A nanobody against lactoylglutathione lyase

The surface covered by this nanobody, on lactoylglutathione lyase from an Actinomycetes bacterium, consisted of beta strands and neighboring loops, with hydrophobic side chains lying among polar and charged ones. All structures here, and all verdicts on binding, came from computation rather than measurement.

Target sequence: MKPVGVQHVSIGVHDLAASITFYNLLGMTVDPSRPTFSVDGAWMQAGAQQVHLILTEKATPGLENHFAVIVDDLEACLNELGEQGVDAFRLNHVQGAGRQAFINDPSGNVIELNQPD

Starting nanobody: QVQLQESGGGLVQAGGSLRLSCAASGHTSNLEPMGWFRQAPGKEREFVGAILVLLGKASYADSVKDRFTISRDNAKNTVYLEMNNLKPEDTAVYYCAAKVRGRNGFGSYRGFGYWGQGTQVTVSS

This is the structural model for those sequences.
Amino acid sequence: MKPVGVQHVSIGVHDLAASITFYNLLGMTVDPSRPTFSVDGAWMQAGAQQVHLILTEKATPGLENHFAVIVDDLEACLNELGEQGVDAFRLNHVQGAGRQAFINDPSGNVIELNQPD
Amino acid sequence: QVQLQESGGGLVQAGGSLRLSCAASGHTSNLEPMGWFRQAPGKEREFVGAILVLLGKASYADSVKDRFTISRDNAKNTVYLEMNNLKPEDTAVYYCAAKVRGRNGFGSYRGFGYWGQGTQVTVSS
Repeated sequence: MKPVGVQHVSIGVHDLAASITFYNLLGMTVDPSRPTFSVDGAWMQAGAQQVHLILTEKATPGLENHFAVIVDDLEACLNELGEQGVDAFRLNHVQGAGRQAFINDPSGNVIELNQPD
Repeated sequence: QVQLQESGGGLVQAGGSLRLSCAASGHTSNLEPMGWFRQAPGKEREFVGAILVLLGKASYADSVKDRFTISRDNAKNTVYLEMNNLKPEDTAVYYCAAKVRGRNGFGSYRGFGYWGQGTQVTVSS
């Protein structure tokens, strides 16, 4: 078995409209090709991969359960997000790990913004 | 109810080292991040650094990075501030602070809801 990449990550959200607005701030757009499922959701496009939002009442997992998105310029991204009221936890640079920061979405999901070295 | 108690402050000569501790008690299961702030006489309280307690990853103010290290002992609900190459301008009351995870996101000084009473660090020249 030889996977060629990650196609998507799937996360639970508590407010679909607020979550779509938030992921739009991250530069992701709704993929309108999402079929009708028995559960409400949205597919957010991030380059060639997707983040799938599933509307749920279940509690958000702990901080160890996060995904990362690649960004070209972390400081510019954090300044833009800060102007929109999104707080971030910046890490000091560790060589080989990229420049990293953590944010929360409206449901408390943890997202890493990573500018590779 | 969460209580934070700092310890380990004192008098140290410039160039010396000191380790502060912050013990958390009460309903501590969702405290994230935990951090350190300081306030010198006549100045506003300033951010020193914080740690994502679950991940063990820390962030520091520019003025103290490369000299200060934050670590944690989750079994004891304790965070540490290791201060090396101390300078007279590091003289301040040092405060431990914490947020409740899942409220208000990460980051700013204004997001911390729990505070210790402070411990004095004095660096003599």

Residues are numbered sequentially along each chain, without an antibody numbering scheme. At the start, the binder's CDR2 leucines and F106 in CDR3 lay over the target's L63, F89 and F102. Each design was made from, and compared with, the parent sequence, meaning the best one so far.

The first design combined G105L and S108N in CDR3, where the old residues grazed the target's N104 and D87, respectively. Predicted binding held steady, and the parent sequence stayed. N108 hydrogen-bonded to the backbone of target R90 and binder R110 formed a salt bridge with target D87, but binder Y60 lost its bond to target N92, perhaps offsetting the gains.

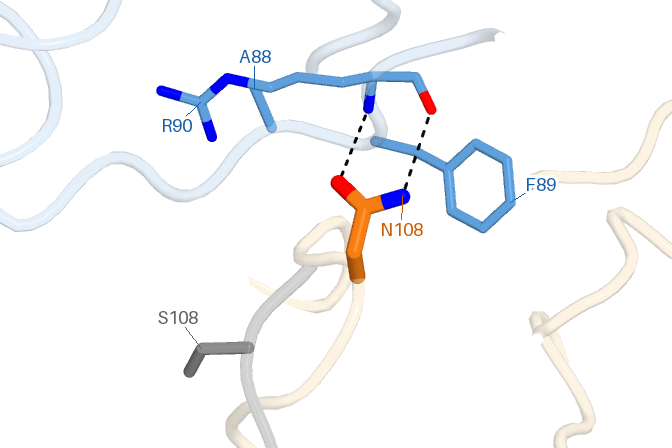
S108N near target A88, F89 and R90, with the old binder overlaid on the new pose, the old side chain gray, the new one orange and target residues blue. The close-ups each come from a single predicted structure, whose polar contacts are dashed; only those that persist from model to model count as bonds in the text.

Next came E32V in CDR1 and L55Y in CDR2. Both old residues rested against target L63, and L55 also met target E64 and F102. The pair was predicted to weaken binding. No reliable pose emerged, so crowding by the larger tyrosine was only a possible cause.

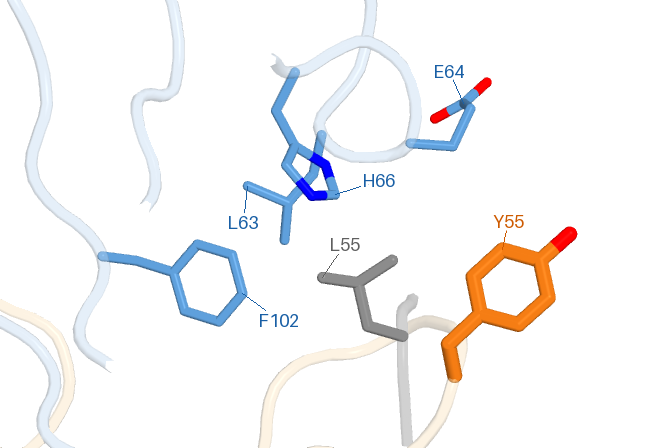
L55Y overlaid on the earlier pose, beside target L63, E64, H66 and F102.

E32H and I51S replaced the same glutamate on target L63 and an isoleucine that skimmed target F89. The prediction was about level, and neither was kept. The binder could not be placed with confidence, which made this weak evidence that either position was tolerant.

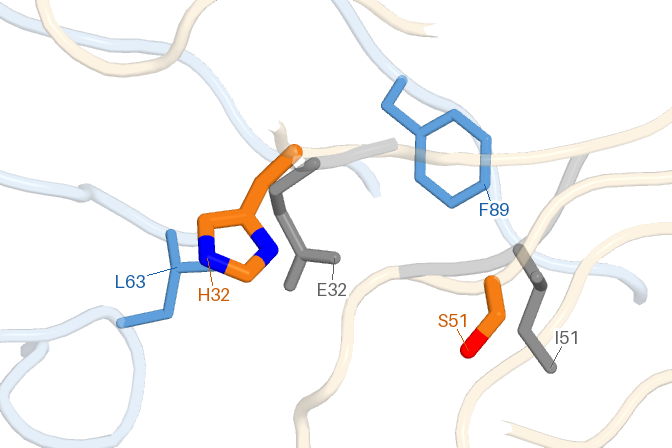
E32H and I51S with target L63 and F89.

I51W was then paired with S59Y. While I51 only brushed target F89, S59 sat against it and hydrogen-bonded to the backbone of target R90. Modelled binding weakened. Two large aromatics may have been hard to accommodate, though there was no trustworthy pose to check.

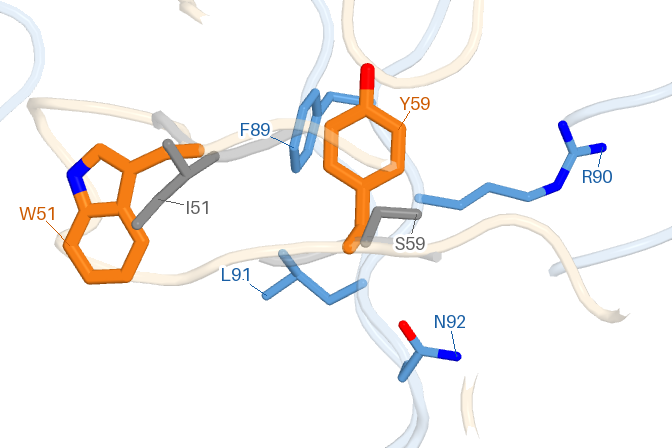
S59Y and I51W overlaid on the earlier pose, near target F89, R90, L91 and N92.

In CDR3, R101P and G105P changed an arginine lightly touching the target's P61 to L63 loop and the glycine near target N104. Binding was predicted to weaken, and the pose was uncertain. Proline restricts the backbone, so two of them may have distorted CDR3.

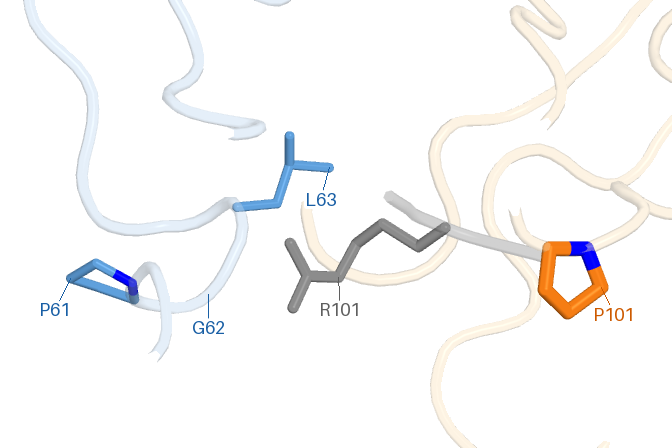
R101P overlaid on the earlier pose, beside target P61, G62 and L63.

N104T altered the binder's own N104, which scarcely reached target D87. It left predicted binding essentially unchanged and was not adopted. The threonine was just as peripheral, which may explain the result, although binder L52 and F106 lost contact with target L63 and A88, respectively.

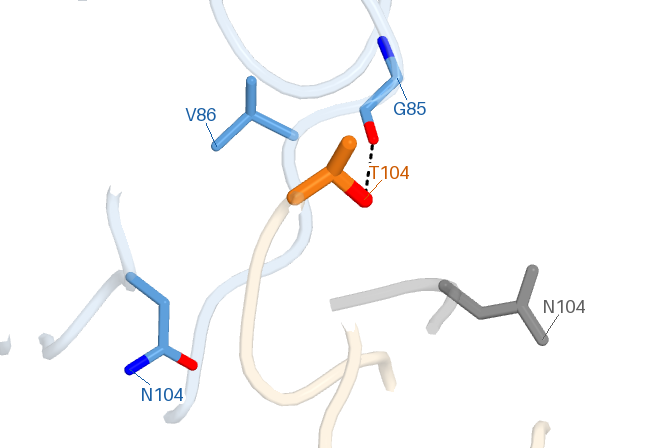
Binder N104T near target G85, V86 and N104, with the old binder overlaid on the new pose.

P33V replaced a CDR1 proline that lay against target F89. This substitution was predicted to strengthen binding and entered the parent sequence. Valine itself hardly touched F89, and the gains appeared elsewhere: binder E32 hydrogen-bonded to the backbone of target L63, binder K99 bonded to target N104, and binder R101 formed a salt bridge with target E64. Removing the proline may have let the loops settle differently, outweighing contacts lost by binder A50 and Y60.

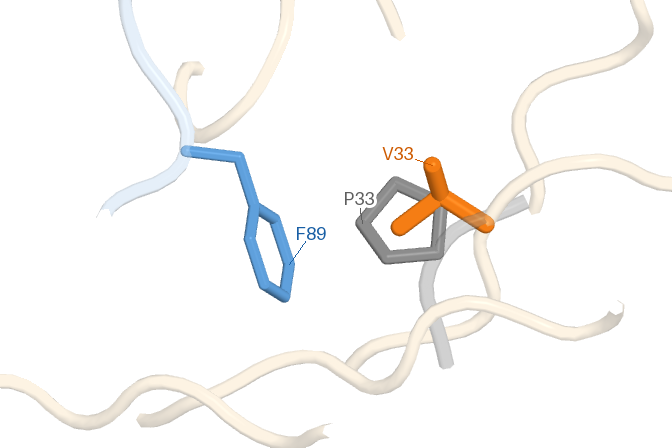
P33V beside target F89.

L54I and R101L followed. L54 contacted target L63 and E64, while R101 lay along target P61 and G62 and paired with E64. Predicted binding weakened sharply, with no dependable pose. Leucine cannot form a salt bridge, making that loss a plausible cause, though the isoleucine may have contributed.

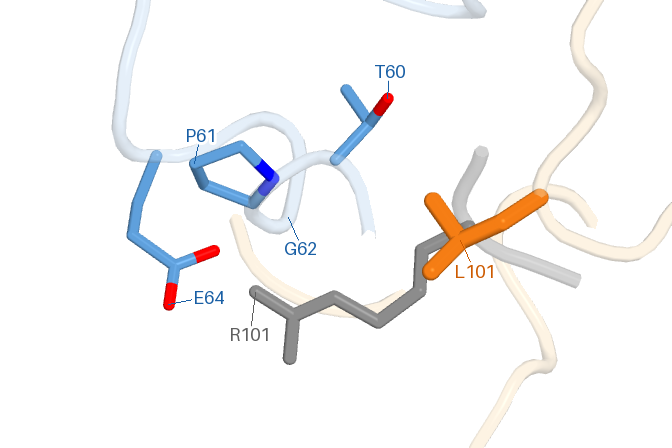
R101L with target T60, P61, G62 and E64.

L54Y changed only the leucine lying on target L63 and E64. The computation pointed to weaker binding. Tyrosine merely grazed E64 and no longer sat on L63, suggesting that leucine's shape suited this loop better.

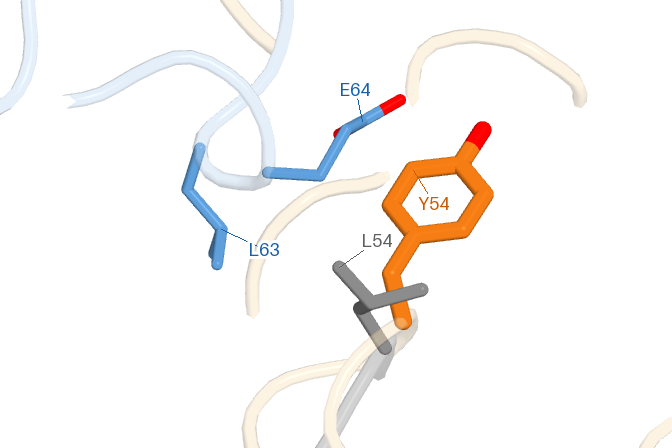
L54Y beside target L63 and E64.

The next design carried G105V and F106L. The glycine's backbone now bonded to target N104, and F106 nestled among target A88, F89, F102, I103, N104 and V110. Together they were predicted to weaken binding. L106 retained target F102 and V110 and made a backbone bond to target N104, which V105 hardly touched. The smaller side chain probably filled the site less well, and hydrogen bonds from binder K99 and S108 also disappeared.

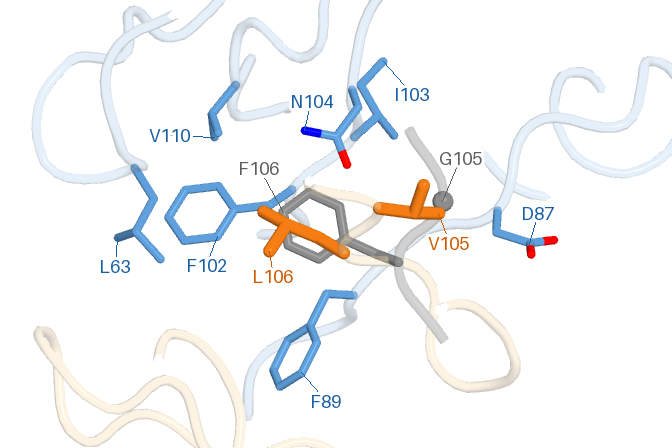
F106L and G105V amid target L63, D87, F89, F102, I103, N104 and V110.

In CDR2, K57R and S59D replaced residues resting on target L91 and F89, respectively. Modelled binding strengthened, and both were carried forward. R57 reached across target L91 and V94 and hydrogen-bonded to target N92 and Q100. D59 lay against target F89 and R90, bonding to the latter's backbone, while binder A58 gained backbone bonds to target N92. This polar network, perhaps helped by aspartate's charge near R90, likely outweighed binder K99's lost hydrogen bond, though neither substitution was tested alone.

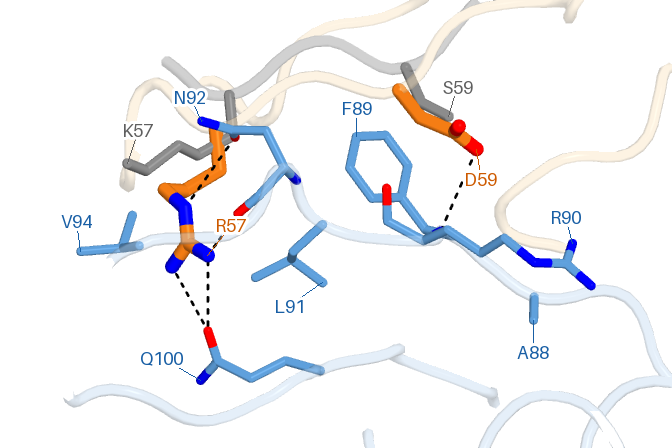
K57R and S59D with target F89, R90, L91, N92, V94 and Q100.

L52P and G107D changed a leucine touching target L63, F89, L91 and F102, and a glycine at the fringe of target D87 and A88. Binding was predicted to weaken greatly. The pose was unresolved, but proline could have removed central hydrophobic packing, and aspartate could have been repelled by D87.

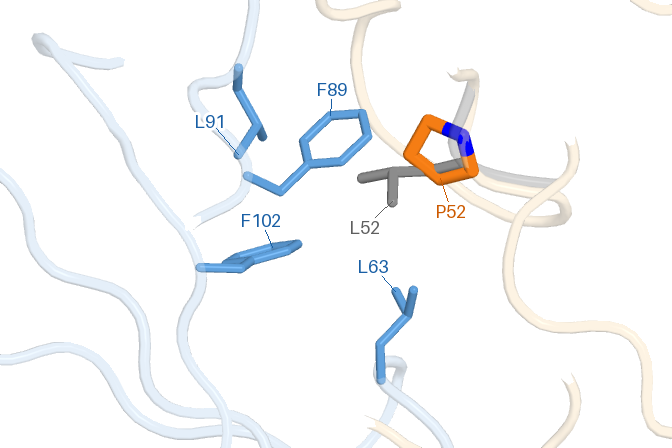
L52P overlaid on the earlier pose, among target L63, F89, L91 and F102.

G105N and F106M revisited the glycine bonded to target N104 and the phenylalanine on target F89, F102, I103, N104 and V110. This pair strengthened predicted binding and joined the parent sequence. M106 contacted target L63, F102 and V110 and made a backbone bond to target N104, while N105 only skimmed the surface. Flexible methionine may have adapted well to the site, but binder E32 and L52 lost contacts, and the structure did not clearly explain the gain.

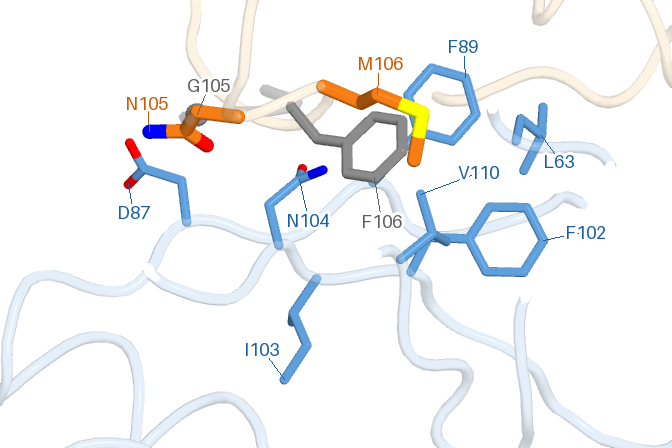
F106M and G105N amid target L63, D87, F89, F102, I103, N104 and V110.

N105G and G107H then replaced two residues with only glancing contacts, the first to target D87 and N104, the second to target D87, A88 and F89. The result was weaker computed binding. H107 settled against D87 and G105 remained marginal, leaving the cause unclear.

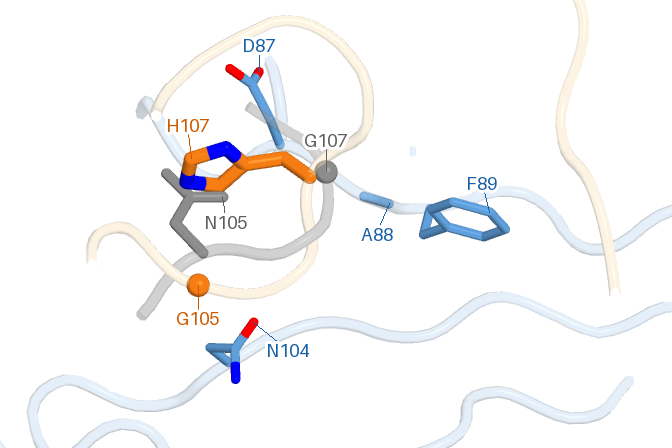
G107H and N105G near target D87, A88, F89 and N104.

R57S and G107R changed the arginine spanning target L91, N92, V94 and Q100, and the same glycine near target D87. The combination was predicted to strengthen binding and became the parent sequence. S57 still touched target L91 and bonded to the backbone of target N92, although binder A58 lost its bonds. R107 lay on target A88 and bonded through its backbone to target D87, while binder E32 and L52 regained their contacts. These gains may have outweighed both the losses and the like charges of binder R107 and target R90 sitting close together.

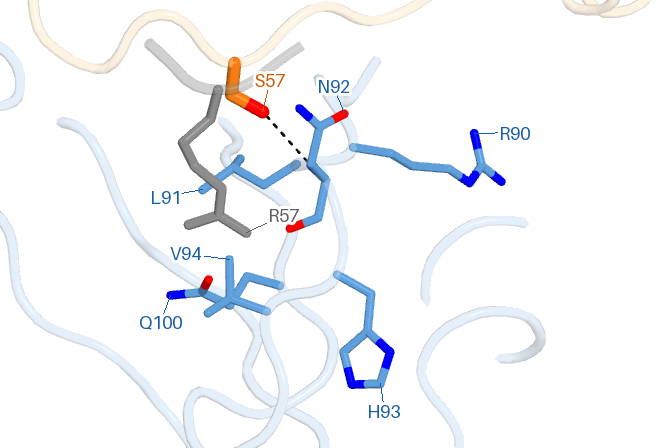
R57S with target R90, L91, N92, H93, V94 and Q100.

That design was the best overall, with predicted binding far stronger than at the start. It carried P33V, K57S, S59D, G105N, F106M and G107R.

Final sequence: QVQLQESGGGLVQAGGSLRLSCAASGHTSNLEVMGWFRQAPGKEREFVGAILVLLGSADYADSVKDRFTISRDNAKNTVYLEMNNLKPEDTAVYYCAAKVRGRNNMRSYRGFGYWGQGTQVTVSS

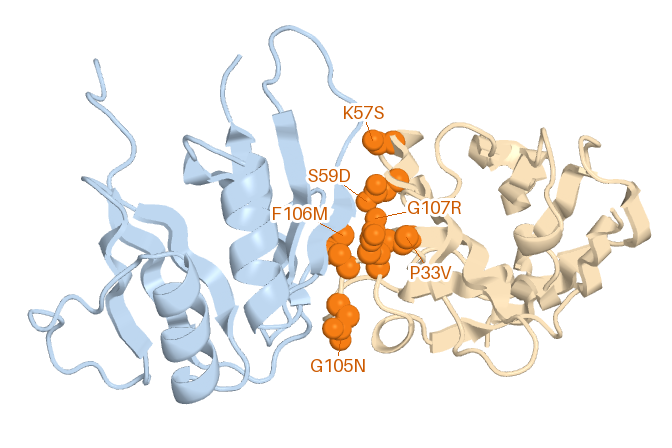
The final complex, with the target pale blue, the binder pale orange and side chains that differ from the start as orange spheres.

The predictions favored a binder that covered the target's L63, F89, L91 and F102 with aliphatic side chains: leucines at 52, 54 and 55, and methionine at 106, introduced alongside asparagine at 105. Around that core they favored polar partners, namely binder R101 for target E64, K99 for target N104, and E32, S57 and D59 for the backbones of target L63, N92 and R90. The binder's backbone at 106 to 108 held target D87, and valine was preferred to proline at 33.

The predictions disfavored tyrosine at binder position 54. They also went against designs with bulky aromatics elsewhere in CDR2, new prolines in CDR2 or CDR3, loss of R101, leucine at 106, or aspartate or histidine at 107, although each of those warnings rested on paired substitutions.